Engineer: A phenylalanine sits among charged residues on a helix of our target, a response regulator transcription factor from an unclassified Leptolyngbya. The binder is a nanobody, numbered sequentially rather than by an antibody scheme.

The target: MAAILVIEDEQNIAKLIKRCLEESEGHRCHLAPTGRNGLELFEQVAPDAVVLDLMLPDINGREVCERIRESSFRRAKLPPAIVMLSAKDSPADRAIGYDVGANVYLCKPFEPQELAACLRAQLRQRRHLFEREQSKVISTPHFQIDPEQRVARMRCSFTQVWHPLDLSSLELNLLTTLASRSNRVWSRSQLIDQVWDLGSGVSERSVDSVIKRLRAKIFPEGDRFIRTIPGVGYKFEDVAEHD

The starting nanobody: QVQLVESGGGLVQAGGSLRLSCAVSGRTLSDLHSGWFRQAPGKEREFVAGISGSTGSTYVADSAKGRFTISRDNAKNSVYLQMDSLKPEDTALYYCAATEPRTSRSSSTDSRPKYWGQGTQVTVSS

Modelled complex:
Amino acid sequence: MAAILVIEDEQNIAKLIKRCLEESEGHRCHLAPTGRNGLELFEQVAPDAVVLDLMLPDINGREVCERIRESSFRRAKLPPAIVMLSAKDSPADRAIGYDVGANVYLCKPFEPQELAACLRAQLRQRRHLFEREQSKVISTPHFQIDPEQRVARMRCSFTQVWHPLDLSSLELNLLTTLASRSNRVWSRSQLIDQVWDLGSGVSERSVDSVIKRLRAKIFPEGDRFIRTIPGVGYKFEDVAEHD
Amino acid sequence: QVQLVESGGGLVQAGGSLRLSCAVSGRTLSDLHSGWFRQAPGKEREFVAGISGSTGSTYVADSAKGRFTISRDNAKNSVYLQMDSLKPEDTALYYCAATEPRTSRSSSTDSRPKYWGQGTQVTVSS
């Protein structure tokens, strides 16, 4: 079951969508006949998906999408899936829809079950993103890493005292990635894929530079915990002292 | 890679003003949706102000409306937060944040902040 906001000025179409999604999919639908009403309900309901008519009586559906993106940035929350409805189906019209942030563009007339199937796919994809963001606190004998709060602590092997690590965002992401699967060997290319943006132009030497800085910040034990595997890459290894 | 570096924080008396700067490297600022967040001790991080890369439109949290102004300088690739009429409750660690526009054929429309700075401390004394 998901919360669906339907922004559609034609009442017969909106009621048909609501009936289909509630009866066949078990969703909870909220109807808005205008873009402004839709934005008000969006803030109140926090829907998992939005079915949005491009042509609305008061404001353009593209502006509605832009407002939803602003809200997602402001709230730092996973945005809803957006299915845009339109009578236009040219390649140019579809490109415009995707440029303003729609996940799917569906041309009228459409089968109600086609919309239901699109929403199922988009909601599944959204759940996968949500699950990946739900980072658990990583605890090892010498480390506690909280990716959500963006903090890491380590325990000195000699003093047994816990202290915070002053890590850059990139260093924290690298440590988190390595520690999420202890003893897994990560190639430099795999680390780039997990830690850096697509299209960032980062070389494999940049990985080595960040590893060097990270090791220095967990000195003197940096080489103990973050190990180089010659010709392959890096791994995180943290074992208790009594073995 | 995109990096954000904040500066301009410090200690200021209530009613005073402060200007925060966020220098952006690794990407052109007009290609980014950017803004400011803050986190006071024991509180969750909250939004302060945002600016659209493509349109230059700004939006400000209700708690800061009328007192704070976000702006940018594309030539210096920097985002600014002008904070006026400061109150003790504005005391927090202030973070610059950004995300890029959705890629045209990507199935992802994730517009959450992706890049974060280290933060700059603002302390407002009564």
């Amino acid at each position: 079951m998901a919360a669906i906001l339907v922004i559609e000025d034609e009442q017969n179409i909106a009621k048909l969508i609501k009936r289909c999604l509630e009866e066949s999919e078990g969703h909870r639908c909220h109807l808005a006949p205008t873009g402004r009403n839709g934005l008000e309900l969006f803030e109140q309901v926090a829907p998992d998906a939005v079915v949005l008519d491009l042509m609305l009586p008061d404001i353009n559906g593209r502006e509605v999408c832009e407002r939803i993106r602003e809200s997602s940035f402001r709230r730092a929350k996973l945005p809803p899936a957006i299915v845009m409805l339109s009578a236009k189906d040219s390649p140019a019209d579809r490109a415009i829809g995707y440029d303003v942030g729609a996940n799917v563009y569906l041309c009228k007339p459409f089968e109600p079950q086609e919309l239901a199937a699109c929403l199922r796919a988009q909601l599944r994809q959204r759940r996968h993103l949500f699950e990946r963001e739900q980072s658990k606190v990583i605890s090892t004998p010498h480390f506690q890493i909280d990716p959500e709060q963006r903090v890491a602590r380590m325990r000195c092997s000699f003093t047994q005292v816990w202290h915070p690590l002053d890590l850059s965002s990139l260093e924290l992401n690298l440590l988190t990635t390595l520690a999420s699967r202890s003893n897994r060997v990560w190639s430099r290319s795999q680390l780039i894929d997990q830690v850096w943006d697509l299209g960032s132009g980062v070389s494999e030497r940049s990985v080595d530079s960040v590893i060097k800085r990270l090791r220095a910040k967990i000195f003197p034990e940096g080489d103990r915990f973050i190990r180089t595997i010659p010709g392959v890459g890096y791994k995180f290894e943290d074992v208790a002292e009594h073995d | 890679q995109v990096q954000l570096v904040e500066s301009g924080g410090g200690l200021v008396q209530a009613g005073g003003s402060l200007r925060l700067s966020c220098a952006v490297s690794g990407r052109t600022l007009s290609d980014l949706h950017s803004g400011w967040f803050r986190q006071a001790p024991g509180k969750e991080r909250e939004f302060v102000a945002g600016i659209s890369g493509s349109t230059g439109s700004t939006y400000v949290a209700d708690s800061a409306k009328g007192r704070f102004t976000i702006s940018r300088d594309n030539a210096k690739n920097s985002v600014y937060l002008q904070m006026d009429s400061l109150k003790p409750e504005d005391t927090a660690l202030y973070y610059c944040a950004a995300t890029e526009p959705r890629t045209s054929r990507s199935s992802s429309t994730d517009s959450r902040p992706k890049y974060w700075g280290q933060g700059t401390q603002v302390t407002v004394s009564s």

Analyst: All structures and binding effects here, however believable, are computed rather than measured. The starting nanobody has no reliable placement on the target.

Engineer: What does D31→S/R102→K/S111→R do?

Analyst: That mutant is far superior by the score and becomes the parent, the design we build on. A pose emerges in which R111, in CDR3, forms a salt bridge with target E66, rests against target R69 and hydrogen-bonds to the backbone of target V100. Binder K102 meets target D99, while S31 in CDR1 makes no lasting contact. Arginine's reach and charge plausibly help, but the three mutations share the credit.

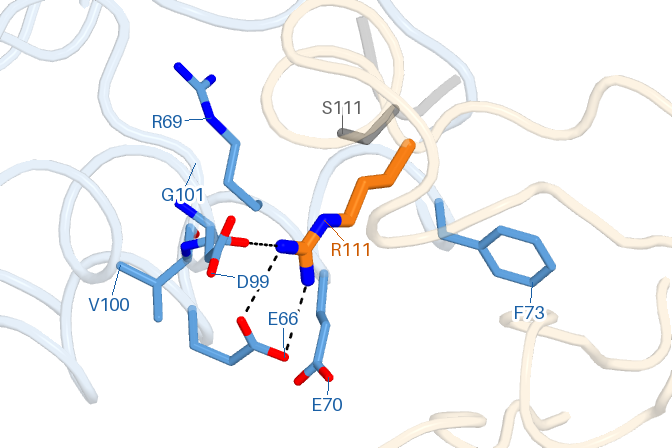
Binder S111→R near target E66, R69 and V100, with the old side chain gray, the new one orange and target residues blue. Throughout, dashed lines are the polar contacts of just the one model drawn; the text counts only contacts that most of the models share.

Engineer: And A98→L?

Analyst: It is superior by the score, so we keep it. This CDR3 position only grazes target F73 with either side chain. The pose shifts: binder K102 gains a hydrogen bond to the backbone of target D99, and binder S108 loses one to the backbone of target Y98. The larger leucine may act indirectly, by repositioning the loop.

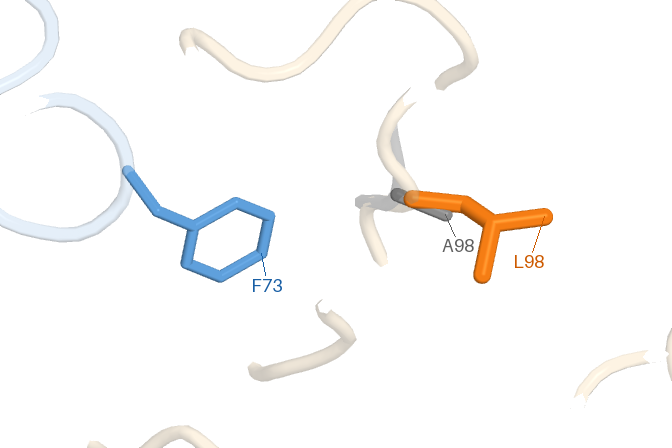
A98→L beside target F73, with the old binder laid onto the new pose.

Engineer: What about R111→S?

Analyst: By the score it is far inferior, and the parent stays. In the parent's current pose, R111 lies against target R69. Serine keeps that contact and adds hydrogen bonds to target S72 and the backbones of R69 and F73. As the binder shifts, its S52 and T55 hydrogen-bond to target E66 and its Y59 meets F73. However, binder K102, R105 and R112 lose their contacts with target D99, Y98 and S72, respectively. The new hydrogen bonds apparently cannot replace the arrangement that arginine supports.

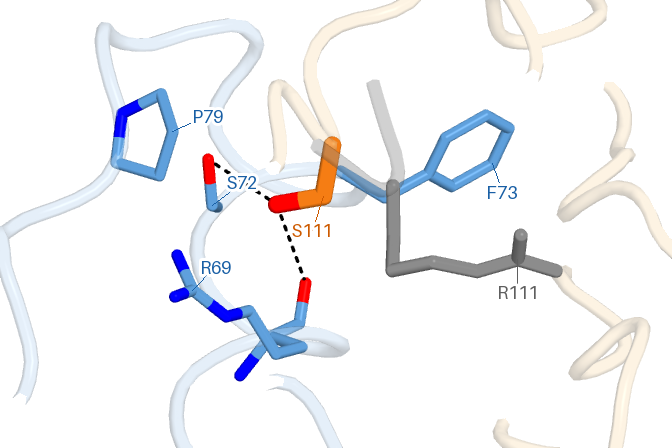
R111→S with target R69, S72, F73 and P79.

Engineer: How does R111→T compare with the parent?

Analyst: It too is far inferior by the score and is dropped. Threonine still touches target R69 and adds a hydrogen bond to its backbone. The pose moves, bringing binder Y59 onto target F73 and parting binder R112 from target S72. With both short hydroxyl side chains faring poorly, I infer that length, positive charge or both matter here.

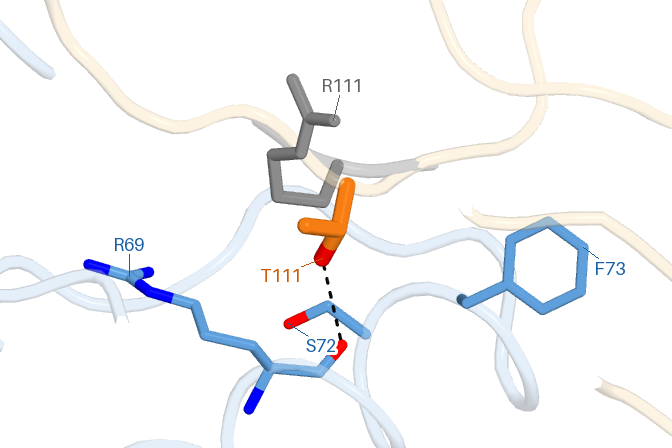
R111→T near target R69, S72 and F73, with the old binder laid onto the new pose.

Engineer: What comes of G35→N/T55→S/P101→L?

Analyst: This mutant is superior by the score and becomes the parent. In CDR1, glycine hardly reaches target F73, whereas asparagine has a side chain to set against it. Binder positions 55 and 101 have no steady target contact before or after. In the shifted pose, framework F47 makes a backbone-to-backbone hydrogen bond with target R74, and binder R111 regains its salt bridge to E66 and touches F73. Binder H33 leaves target E70 and F73, and binder T99 loses its packing on F73. No single mutation can be credited from this comparison.

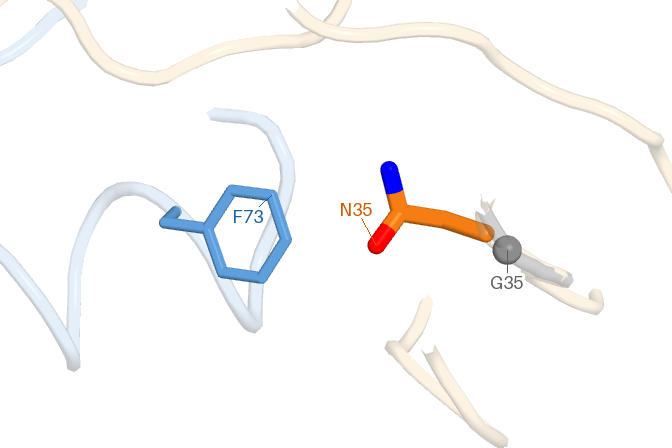
G35→N beside target F73, with the old binder laid onto the new pose.

Engineer: And R105→S/D110→S/R111→T?

Analyst: Far inferior by the score, so the parent stands. In the parent, R105 leans on target Y98, D110 on target P79, and R111 engages target E66, R69, F73 and V100. With all three replaced by small polar residues, no dependable pose remains. R111→T is already costly alone in an earlier parent, so it probably contributes.

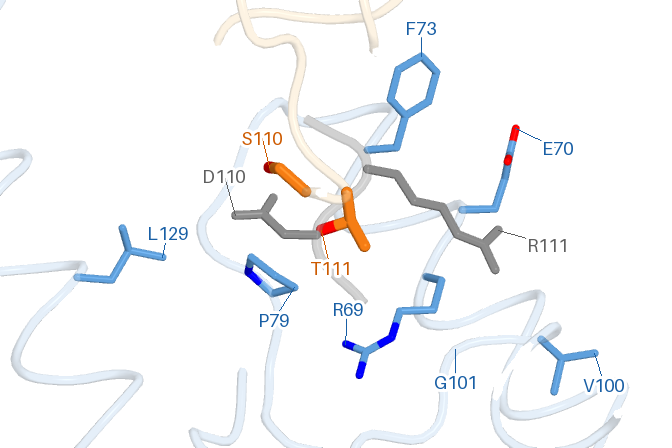
R111→T and D110→S laid onto the parent's pose, near target R69, F73, P79 and V100.

Engineer: What does N35→S do alone?

Analyst: It is far inferior by the score and is set aside. Asparagine sits against target F73, but with serine the binder cannot be placed with confidence. Since glycine also belongs to a lower-ranked design, the position may need enough side chain to reach the ring.

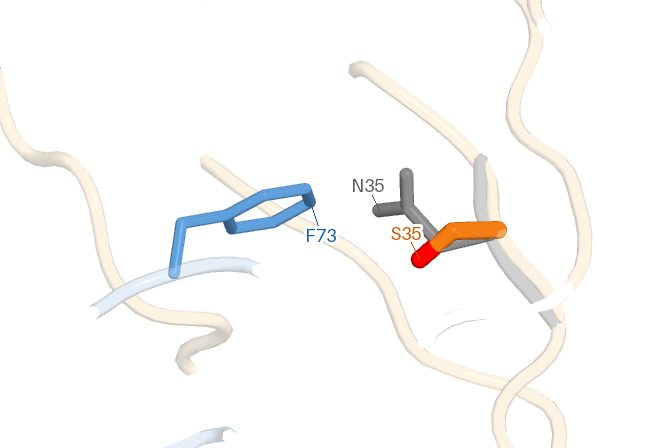
N35→S next to target F73.

Engineer: How about N35→D/T99→N/D110→R?

Analyst: By the score, that mutant is far inferior, and we keep the parent. There, binder N35 contacts target F73, T99 just brushes it, and D110 contacts target P79. The mutant has no settled pose. Aspartate is about the size of asparagine but would put a charge beside the aromatic ring, a possible cost that I cannot separate from the other mutations.

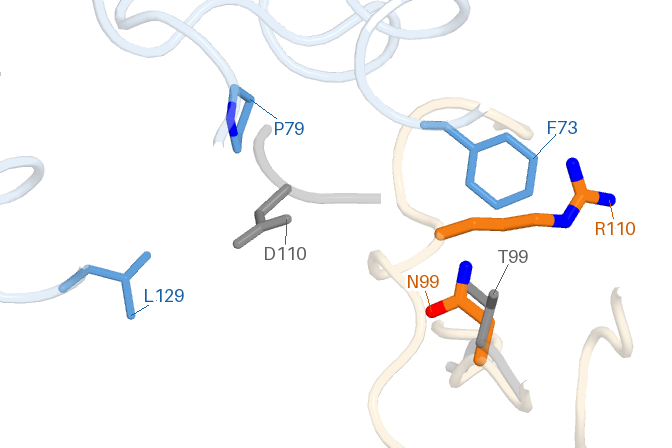
D110→R and T99→N laid onto the parent's pose, with target F73, P79 and L129.

Engineer: What happens with S108→D/D110→Y/R112→K?

Analyst: The result is far inferior by the score and is not kept. The parent's R112 runs along the target loop from A76 to P79 and forms a salt bridge with target E133. Its D110 also meets P79, and its S108 skims target R69, Y98, D99 and G101. The mutant lacks a convincing pose. Lysine retains the charge without arginine's broad, flat tip, though the new acid or bulky tyrosine could equally be responsible.

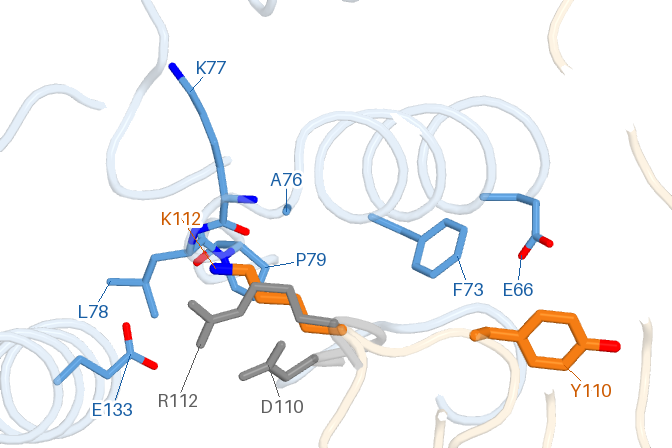
R112→K and D110→Y laid onto the parent's pose, near target A76, K77, L78, P79 and E133.

Engineer: And R105→S/R112→K/P113→F?

Analyst: That is also far inferior by the score, leaving the parent in place. The original residues touch three parts of the target: Y98, the loop around P79 together with E133, and F73. Afterward the placement is uncertain. Removing proline may loosen CDR3, and R112→K recurs from the previous mutant, but neither is isolated.

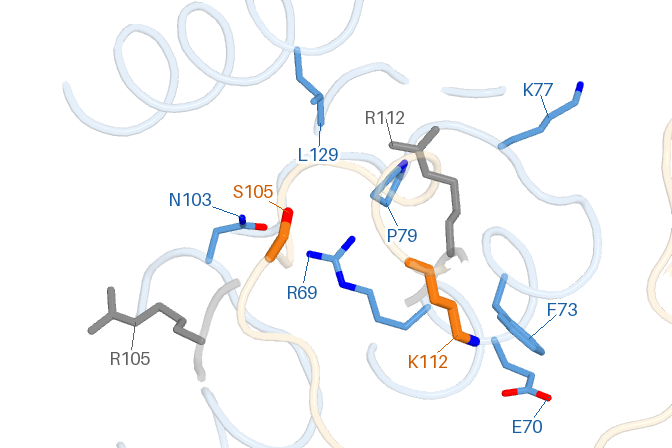
R112→K and R105→S laid onto the parent's pose, with target F73, K77, P79 and N103.

Engineer: What about D110→E?

Analyst: The score makes it far inferior, so aspartate stays. Binder D110 rests on target P79, close to the like charge of target E133, and one extra methylene leaves no trustworthy pose. Glutamate might crowd the site or bring the negative charges closer. Still, the mutants carrying serine, arginine or tyrosine here, alongside other mutations, give no evidence that removing the charge helps.

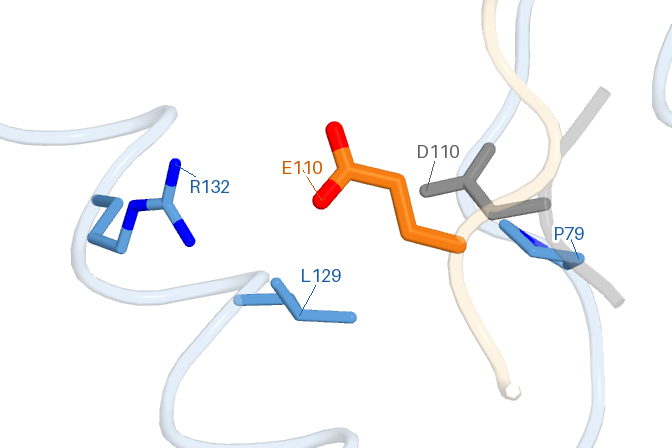
D110→E with target P79, L129 and R132.

Engineer: How does R105→K/S108→A/R111→N fare?

Analyst: It is far inferior by the score and is discarded. The parent's R105 touches target Y98, its S108 makes only glancing contacts, and its R111 bridges to target E66. No clear pose survives the mutations. Asparagine lacks arginine's reach and charge, which fits the other replacements at binder position 111, although the accompanying mutations may matter.

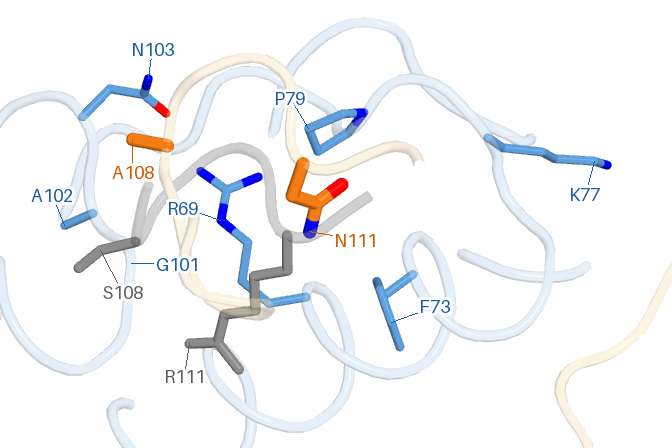
R111→N and S108→A near target R69, F73, G101 and N103.

Engineer: And R105→E/D110→K/R111→E?

Analyst: Far inferior by the score, with the parent unchanged. Three charges are reversed at positions that contact target Y98, P79 and E66, and the binder has no reliable placement. Glutamate at 111 would face its former partner, target E66, with a like charge, so repulsion is one reasonable explanation.

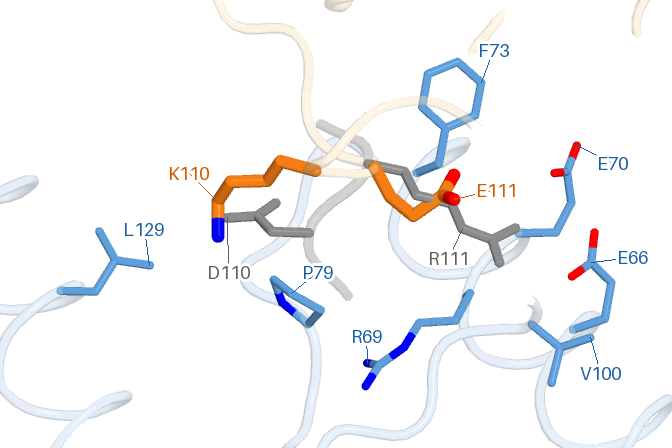
R111→E and D110→K laid onto the parent's pose, near target E66, R69, F73 and P79.

Engineer: What does R105→K do alone?

Analyst: It is about level by the score, and the parent keeps arginine. Lysine lies against target Y98 as arginine does, so either long, positive side chain seems to serve. This suggests that the loss with R105→K/S108→A/R111→N comes from the other two mutations or from the combination.

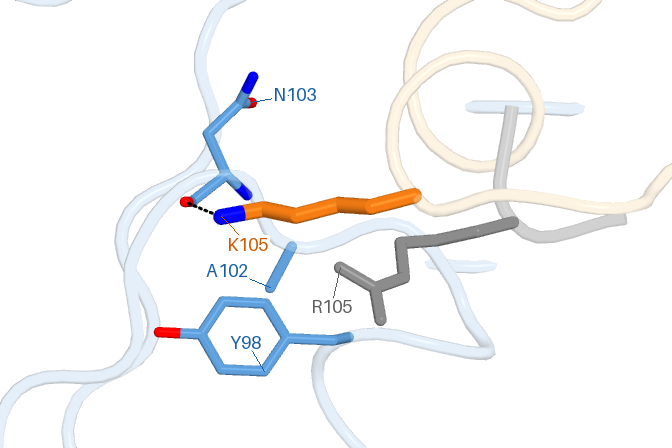
R105→K with target Y98, A102 and N103.

Engineer: Which design is best overall?

Analyst: The one carrying D31→S/G35→N/T55→S/A98→L/P101→L/R102→K/S111→R. It is far superior to the start by the score, and its interface is predicted with confidence.

Its sequence: QVQLVESGGGLVQAGGSLRLSCAVSGRTLSSLHSNWFRQAPGKEREFVAGISGSSGSTYVADSAKGRFTISRDNAKNSVYLQMDSLKPEDTALYYCALTELKTSRSSSTDRRPKYWGQGTQVTVSS

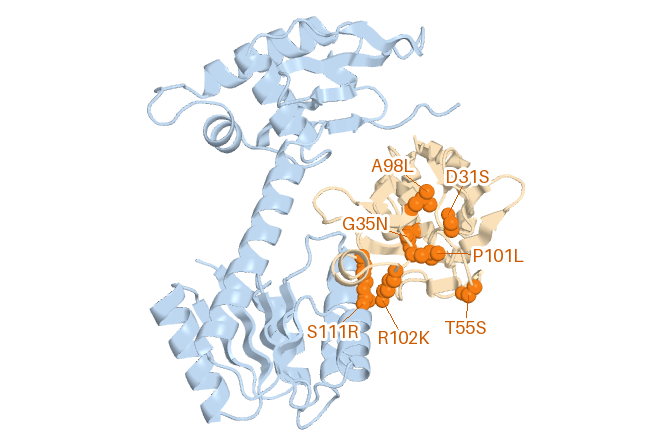
The whole final complex, with the target pale blue, the binder pale orange and side chains that differ from the start as orange spheres.

Engineer: So what does this target want from a binder?

Analyst: The predictions favor surrounding target F73, here with binder N35, R111, P113 and the framework aromatics F37 and F47. The framework also pairs E44 with target K77 and sets W116 against target A76, while T109 in CDR3 meets target R69, G101 and N103. No mutant probes T109 or those framework contacts.

The clearest preferences in the binder are a long, positive arginine at 111 to reach target E66, a neutral asparagine at 35, and aspartate over glutamate at 110. Leucine is favored over alanine at 98, and 105 accepts arginine or lysine against target Y98. Arginine at 112 appears suited to the target loop and E133, though it changes only alongside other mutations.

For predicted binding, avoid short or acidic residues at 111, serine at 35 and glutamate at 110, and be wary of extra hydrogen bonds that come at the expense of existing CDR3 contacts.